# Side-chain swaps in an antibody Fv against DnaA

The target was the chromosomal replication initiator protein DnaA from *Anaerotignum* sp.

Target sequence: MTASKRSNNIAYPRQIAMYLSRQMLDLSLPKLGEHFGGRDHTTIIHGINKIQENLKTDKNLQNVIFELENRIKGE

Starting Fv, numbered sequentially along its heavy (H:) and light (L:) chains: VH: EVQLVESGGGLVQPGGSLRLSCAASEFNFRDYFMSWVRQAPGKGLEWVSVIFLSGVTGYADSVKGRFTISRDNSKNTLYLQMNSLRAEDTGVYYCARHRGRSFAYWGQGTLVTVSS VL: DIQMTQSPSSLSASVGDRVTITCQASQDVSKYLNWYQQKPGKAPKLLIFDANKLNTGVPSRFSASGSGTDFTFTISSLQPEDIATYYCHQNKQPPSTFGQGTRLEIK

Predicted structure:
């Protein structure tokens, strides 16, 4: 838990959901705010940008997203 | 029923570039992972690249930094931009549509030959 | 990266024989192991997905089993049309990887 705080799975679950909602559902920033507890779009943009940046180097994050997208598609 | 048709292969010199296309039809293109898989003459299958539903991409180490996978969901087309081509990139290139974690549908392939 | 080791590399058998091909992963791939058939000059064809599930239209003489790292593919009674190269393939995570293939011939 502590060793992976900045990029760990617990710190990221909401940010990953924001990212996938934006990328796969093409939701606007206002719509994302509504779905994620009324958060302003600055917080949404920060979360999305964090995931995008981490995907450049974090293989474990890539694998988590691979798993999640396979679950969303279902087949 | 599912149709995948690759094009853009040809003869190119080392260091050159090619762009492959894969035209998709008879399914909701945007809903599926897509991969490129290649096969050198007389050799086995080698996975090259994948693009996720979200647009996240993955690459084999042998092509990282030289190849770029992309998709245009409005045109139902998958692309592979191949730069800095090498002799070992020679082979037949297939596009594949995923079914879950399998490659259930394949195109016919397009031949890329990298030679002086 | 997950390495896939397929055995044997080539195999010669008679019509009616039971044929077995094995595939070993260098680390756990769960059930995310697939089997493909490829005939000369043709694209690969998915036979079995998720370790043991038969793809639509694939004859029942084809079967497979395994989980984790050790997988087996079987043709219960070899037919002349089964001459091909067979590949195992893991796609638990990118990069996905194939075995080196097993070339099957009729003796």
């Amino acid at each position: 838990m502590t060793a992976s705080k900045r990029s760990n799975n617990i710190a990221y679950p909401r940010q990953i959901a924001m990212y996938l909602s934006r990328q796969m559902l093409d939701l606007s920033l206002p719509k994302l705010g509504e779905h994620f507890g009324g958060r302003d779009h600055t917080t949404i943009i920060h979360g999305i940008n964090k995931i995008q940046e981490n995907l450049k180097t974090d293989k474990n994050l890539q694998n988590v997203i691979f798993e999640l997208e396979n679950r969303i598609k279902g087949e | 029923e599912v149709q995948l048709v690759e094009s853009g292969g040809g003869l190119v010199q080392p260091g050159g570039s090619l762009r492959l296309s894969c035209a998709a039809s008879e399914f909701n293109f945007r809903d599926y992972f897509m991969s490129w898989v290649r096969q050198a003459p007389g050799k086995g299958l080698e996975w090259v690249s994948v693009i996720f539903l979200s647009g996240v991409t993955g690459y084999a180490d042998s092509v990282k930094g030289r190849f770029t996978i992309s998709r245009d969901n409005s045109k139902n087309t998958l692309y592979l931009q191949m730069n800095s081509l090498r002799a070992e990139d020679t082979g037949v290139y297939y596009c594949a549509r995923h079914r879950g974690r399998s490659f259930a549908y394949w195109g016919q392939g397009t031949l890329v030959t990298v030679s002086s | 990266d997950i390495q896939m080791t397929q055995s044997p590399s080539s195999l010669s058998a008679s019509v009616g024989d039971r044929v077995t091909i094995t595939c070993q992963a260098s680390q756990d791939v769960s059930k995310y192991l697939n089997w493909y058939q490829q005939k000369p000059g043709k694209a690969p064809k998915l036979l079995i997905f998720d370790a043991n599930k038969l793809n639509t239209g694939v004859p029942s003489r084809f079967s497979a089993s395994g989980s984790g790292t050790d997988f087996t593919f079987t043709i219960s009674s070899l037919q002349p049309e089964d001459i091909a190269t067979y590949y195992c393939h893991q796609n638990k995570q990118p990069p996905s990887t194939f075995g080196q293939g097993t070339r099957l011939e009729i003796k």

All structures and binding outcomes here were computed, and none was measured in an assay.

## H:Asp31→Ser

Predicted binding strength for the H:Asp31→Ser variant was higher than for the starting design. In CDR-H1, the aspartate had rested against target Lys73 (target residues carry no prefix). Serine instead hydrogen-bonded to Lys73 through its backbone, and the backbone of H:Gly100 gained a bond to Glu75. Since both bonds used the binder's main chain, the smaller, neutral residue may have helped by letting the loops settle differently. This variant became the baseline.

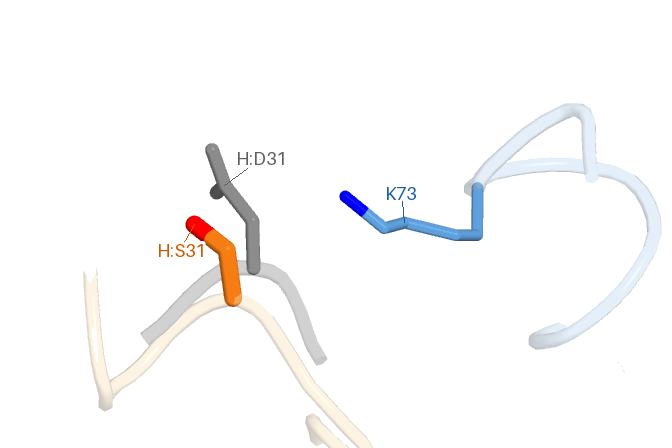
H:Asp31→Ser beside Lys73, with the old side chain in gray, the new one in orange and the target in blue. Throughout, dashed lines are the polar contacts of just the one model drawn; the text goes by what most predictions agree on, which may be fewer bonds.

## H:Phe52→Leu

Introducing H:Phe52→Leu left the predicted affinity about unchanged. At this CDR-H2 position, leucine touched Ile65, Phe66 and Glu69, as phenylalanine had. H:Ser31 and H:Tyr32 lost their contacts with Lys73 while H:Leu53 gained one, and H:Val56 shifted from Leu55 to Ile65. These changes may have balanced out, and the baseline kept phenylalanine.

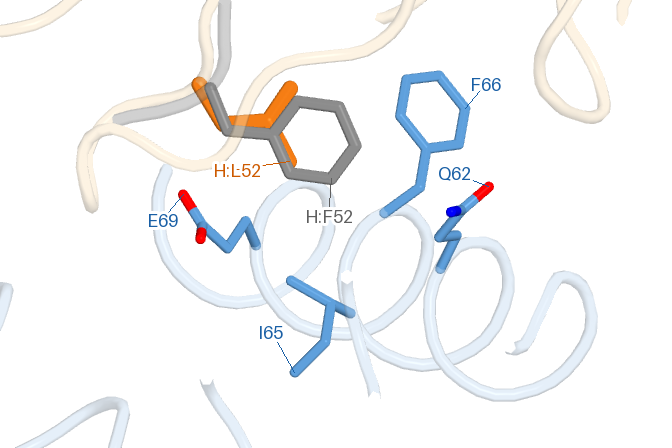
H:Phe52→Leu with target residues Gln62, Ile65, Phe66 and Glu69.

## H:Ser54→Leu

Modelling placed H:Ser54→Leu far below the baseline. This CDR-H2 serine had hydrogen-bonded to Glu69 through both backbone and side chain. The variant could not be positioned reliably on the target, so its contacts were unknown. Leucine has no hydroxyl to offer a carboxylate, and its bulk may also have crowded the site. Serine stayed.

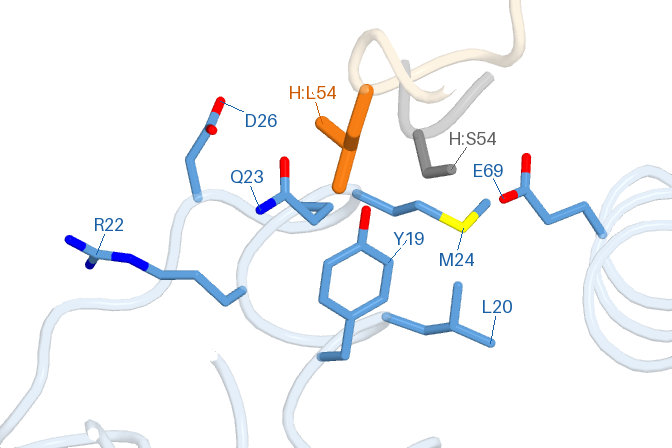
H:Ser54→Leu laid onto the baseline's pose, near target residues including Gln23, Met24 and Glu69.

## H:Val56→Thr

Computed binding for the H:Val56→Thr variant was stronger than for the baseline. Valine, also in CDR-H2, had lain against Tyr19 and Leu55. Threonine kept the Leu55 contact, reached Ile65 and hydrogen-bonded to Tyr19, while H:Leu53 picked up Lys73. Threonine resembles valine with a hydroxyl replacing one methyl, which plausibly suited a partly polar, partly hydrophobic patch. The swap was carried forward.

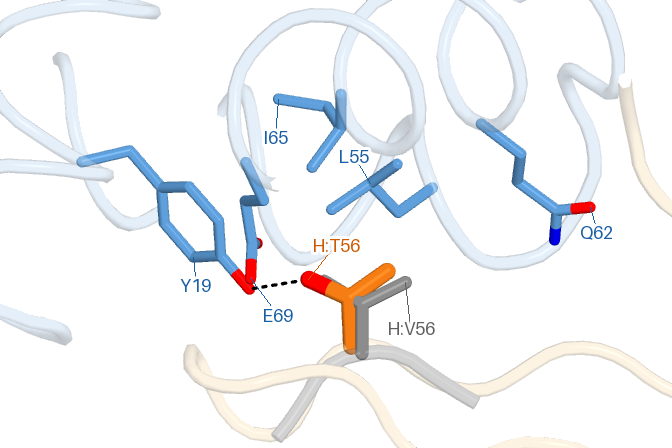
H:Val56→Thr among target residues including Tyr19, Leu55 and Ile65.

## H:Leu53→Tyr

Putting H:Leu53→Tyr into CDR-H2 sharply decreased the predicted affinity. Tyrosine preserved leucine's Met24 contact and backbone hydrogen bond to Glu69, but no longer touched Lys73. In CDR-H3, H:Gly100 lost its bond to Glu75, which met H:Arg99 instead. The longer, rigid ring may have fitted poorly between Met24 and Lys73. Leucine was retained.

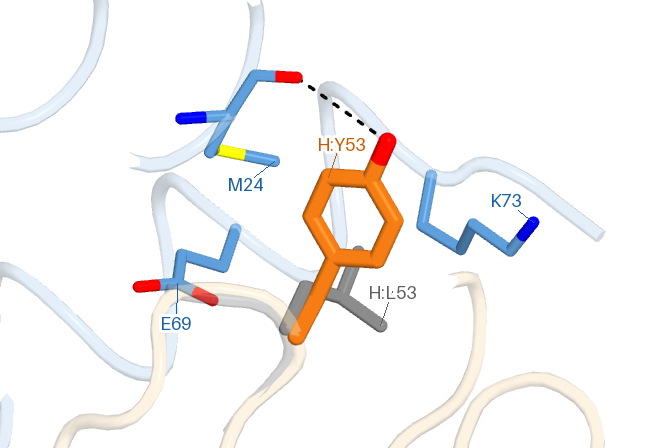
H:Leu53→Tyr with target residues Met24, Glu69 and Lys73.

## H:Thr56→Trp

The calculations put H:Thr56→Trp roughly level with the baseline. Tryptophan kept Leu55 and touched Gln62, giving up Ile65 and the Tyr19 hydrogen bond. H:Arg101 traded its Asn70 contact for hydrogen bonds to Asn63, L:Asn91 replaced L:Pro94 against Phe66, and the positive charges of H:Lys64 and target Lys59 no longer sat close together. Such adjustments may have offset the lost bond. Threonine remained in the baseline.

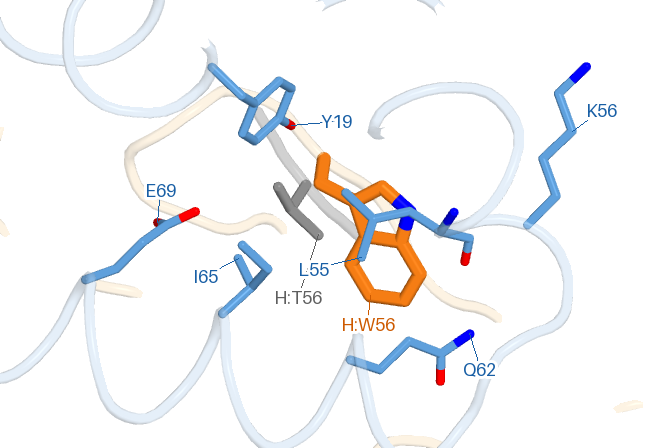
H:Thr56→Trp among target residues including Tyr19, Leu55, Gln62 and Ile65.

## H:Phe52→Leu alongside H:Thr56

On the updated baseline, predicted binding strength for H:Phe52→Leu was again about level. Leucine still covered Ile65, Phe66 and Glu69, suggesting that this spot did not require an aromatic ring. H:Ser31 and H:Tyr32 again let go of Lys73, and H:Arg101 left Phe66, while H:Phe33 reached Lys73 and H:Ser54 reached Met24. The swap was not adopted.

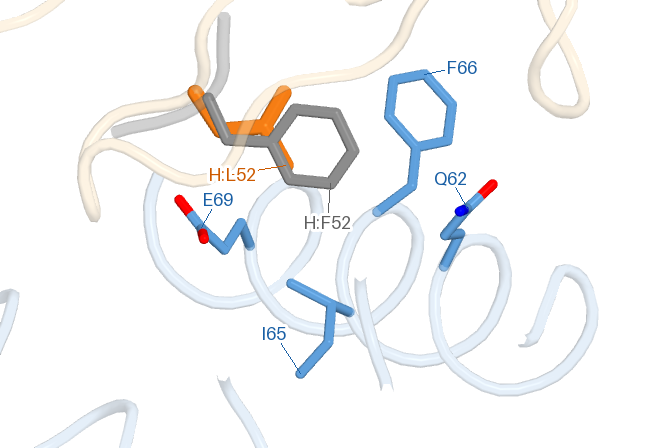
H:Phe52→Leu in the H:Thr56 background, with target residues Gln62, Ile65, Phe66 and Glu69.

## H:Tyr32→Leu

Introducing H:Tyr32→Leu greatly decreased the computed affinity. The CDR-H1 tyrosine had leaned on Lys73, and the variant yielded no trustworthy bound structure. An aromatic ring offers a lysine a broad, flat surface that branched leucine may have been unable to replace. Tyrosine stayed.

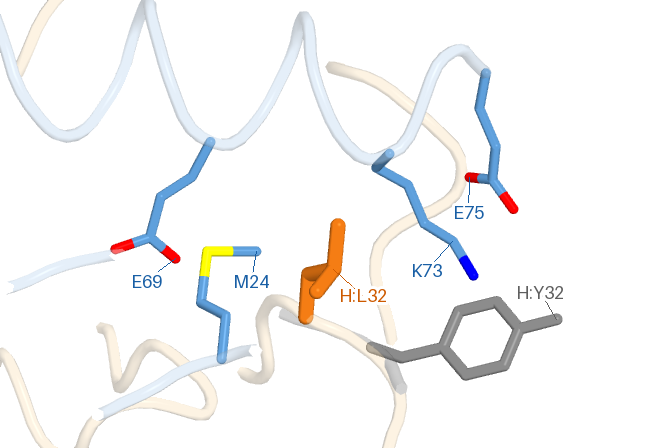
H:Tyr32→Leu overlaid on the baseline's pose, with target residues Met24, Glu69, Lys73 and Glu75.

## H:Phe33→Tyr

The prediction for H:Phe33→Tyr fell far below the baseline. This CDR-H1 phenylalanine had nestled against Phe66, Glu69 and Asn70 on a target helix, whereas the variant's placement was uncertain. Tyrosine adds only a hydroxyl, so that group may have lacked room or a hydrogen-bonding partner. The swap was dropped.

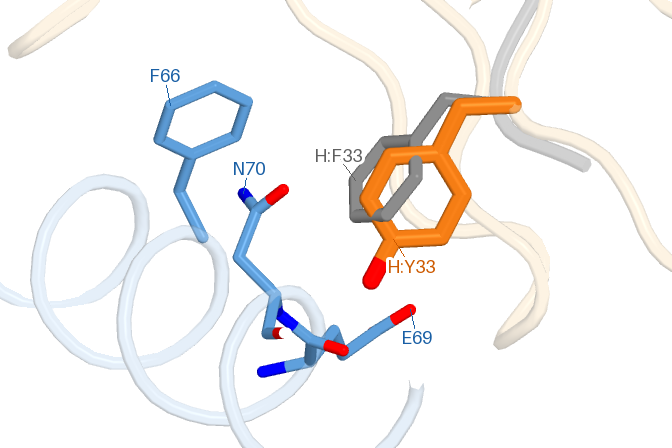
H:Phe33→Tyr laid onto the baseline's pose, with target residues Phe66, Glu69 and Asn70.

## H:Phe29→Ile

Modelled binding strength for the H:Phe29→Ile variant was higher than for the baseline. Neither residue at this CDR-H1 position touched the target consistently. Its neighbour H:Arg30, however, gained a salt bridge with Asp26 and a hydrogen bond to the backbone of Gln23. The benefit was probably indirect, with isoleucine reshaping the loop enough to present the arginine. The swap joined the baseline.

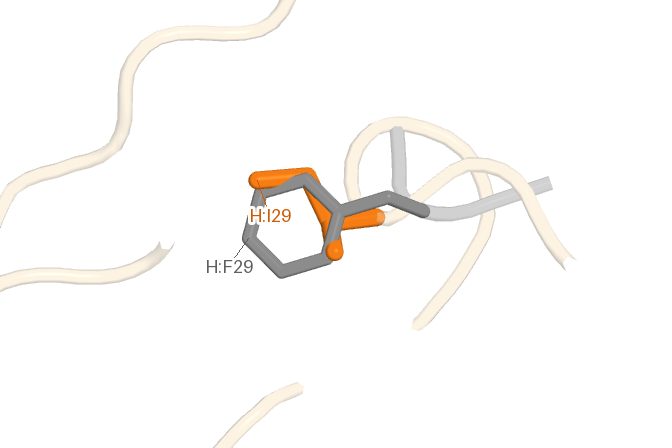
H:Phe29→Ile, with no target residue close enough to be drawn.

## H:Phe33→Met

The H:Phe33→Met swap caused a large drop in predicted affinity. Methionine held on to Phe66 and Glu69 but lost Asn70. The backbone bond from H:Thr57 to Gln62 also disappeared, although L:Asn91 gained a contact with Phe66. Methionine is hydrophobic but flexible, so this result and the tyrosine one together suggested a need for phenylalanine's flat, nonpolar shape. The baseline was unchanged.

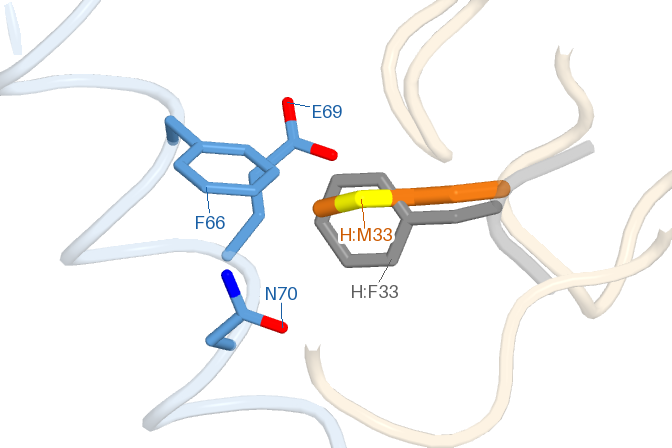
H:Phe33→Met with target residues Phe66, Glu69 and Asn70.

## L:Asn91→Leu

Modelling placed L:Asn91→Leu about level with the baseline. In CDR-L3, asparagine had only grazed Phe66, whereas leucine sat against it. H:Ser54 also gained Met24, but H:Thr57 lost its backbone bond to Gln62, perhaps cancelling the added hydrophobic contact. Asparagine was kept.

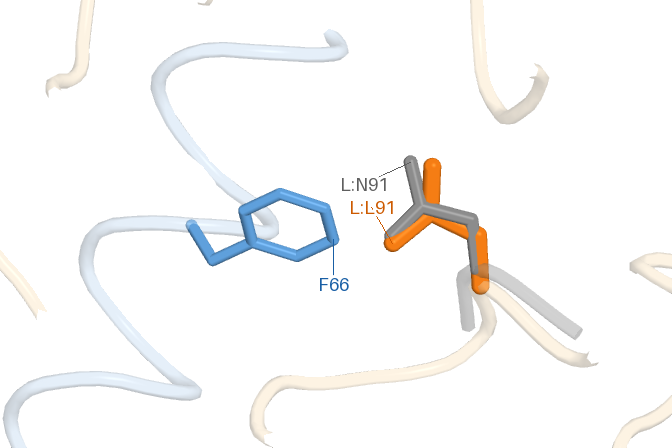
L:Asn91→Leu beside target residue Phe66.

## L:Ser96→Ala

Expected binding strength for the L:Ser96→Ala variant roughly matched the baseline. Neither residue at this CDR-L3 position made a lasting target contact, and nothing changed elsewhere in the interface. The hydroxyl appeared dispensable, but the swap was not carried forward.

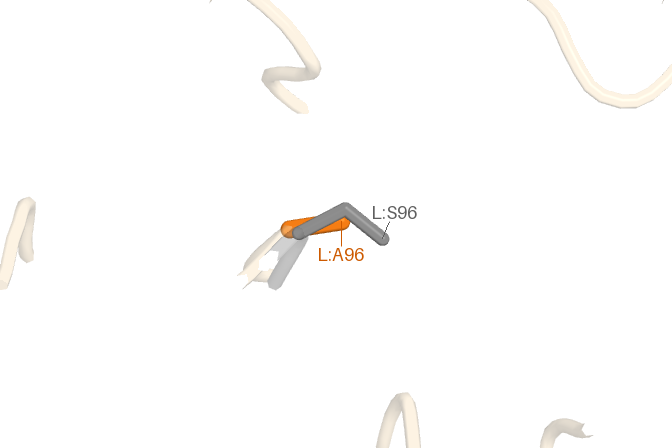
L:Ser96→Ala, with no target residue near enough to show.

## H:Ala104→Tyr

Introducing H:Ala104→Tyr left the computed affinity essentially unchanged. This CDR-H3 position did not steadily engage the target before or after, so the added ring probably lay outside the interface. Alanine stayed.

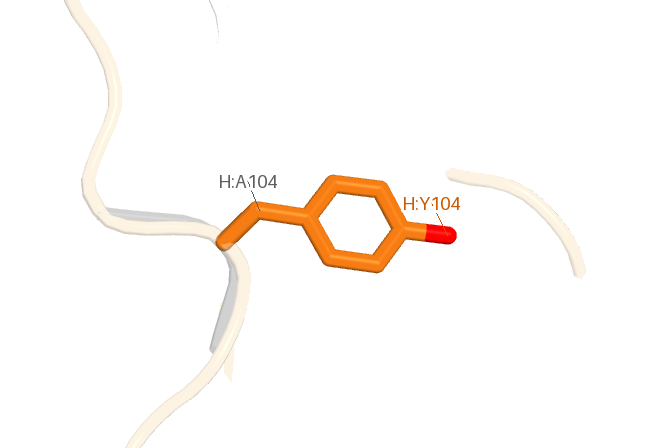
H:Ala104→Tyr, with the target too distant to be drawn.

## H:Phe33→Tyr alongside H:Ile29

With H:Ile29 present, the predictions again put H:Phe33→Tyr far below the baseline. Phenylalanine had contacted Phe66, Glu69 and Asn70, and tyrosine once more gave no dependable pose. The nearby swap had apparently not made the hydroxyl any easier to accommodate, and phenylalanine remained.

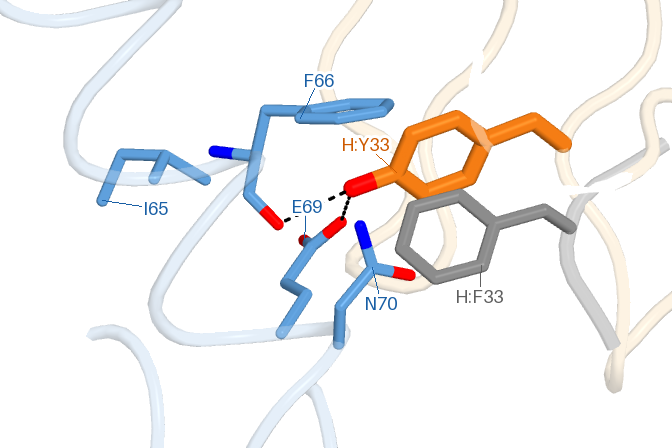
H:Phe33→Tyr laid onto the H:Ile29 baseline's pose, with target residues Ile65, Phe66, Glu69 and Asn70.

## H:Phe29→Ile, H:Asp31→Ser and H:Val56→Thr together

The best design combined these three swaps with an unchanged light chain. It was predicted to bind far better than the starting Fv, and its interface was modelled with confidence.

Final sequence: VH: EVQLVESGGGLVQPGGSLRLSCAASEFNIRSYFMSWVRQAPGKGLEWVSVIFLSGTTGYADSVKGRFTISRDNSKNTLYLQMNSLRAEDTGVYYCARHRGRSFAYWGQGTLVTVSS VL: DIQMTQSPSSLSASVGDRVTITCQASQDVSKYLNWYQQKPGKAPKLLIFDANKLNTGVPSRFSASGSGTDFTFTISSLQPEDIATYYCHQNKQPPSTFGQGTRLEIK

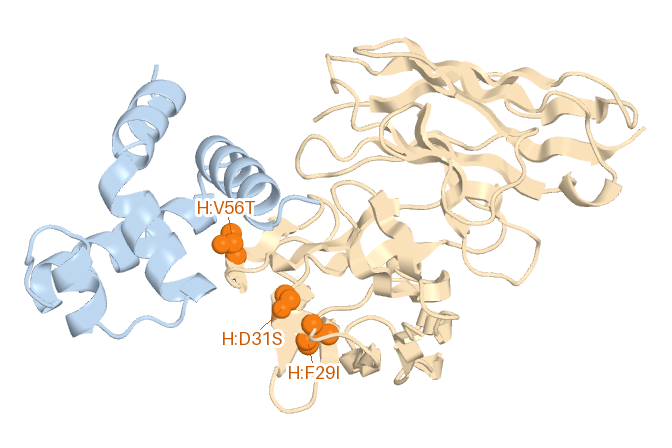
The final complex, with the target in pale blue, the binder in pale orange and the side chains of H:Ile29, H:Ser31 and H:Thr56 as orange spheres.

## What this target wants from a binder

The predictions favored hydrophobic cover for the helical surface from Ile65 to Asn70, supplied by H:Phe33 and H:Phe52 and supported by H:Arg101 and L:Pro94. Among the residues tried, position H:33 needed phenylalanine, while H:52 also accepted leucine. Around Lys73, they favored small H:Ser31, aromatic H:Tyr32 and aliphatic H:Leu53.

They also favored polar partners around that core: H:Ser54 for Glu69, H:Arg101 for Glu67, and H:Arg30 for Asp26, the last apparently helped by H:Ile29. At H:56, threonine bonded to Tyr19 and outperformed valine, though tryptophan did about as well through different contacts.

The changes to avoid, by these predictions, were tyrosine or methionine at H:33, leucine at H:32 or H:54, and tyrosine at H:53. The swaps tried at L:91, L:96 and H:104 were tolerated but brought no predicted gain.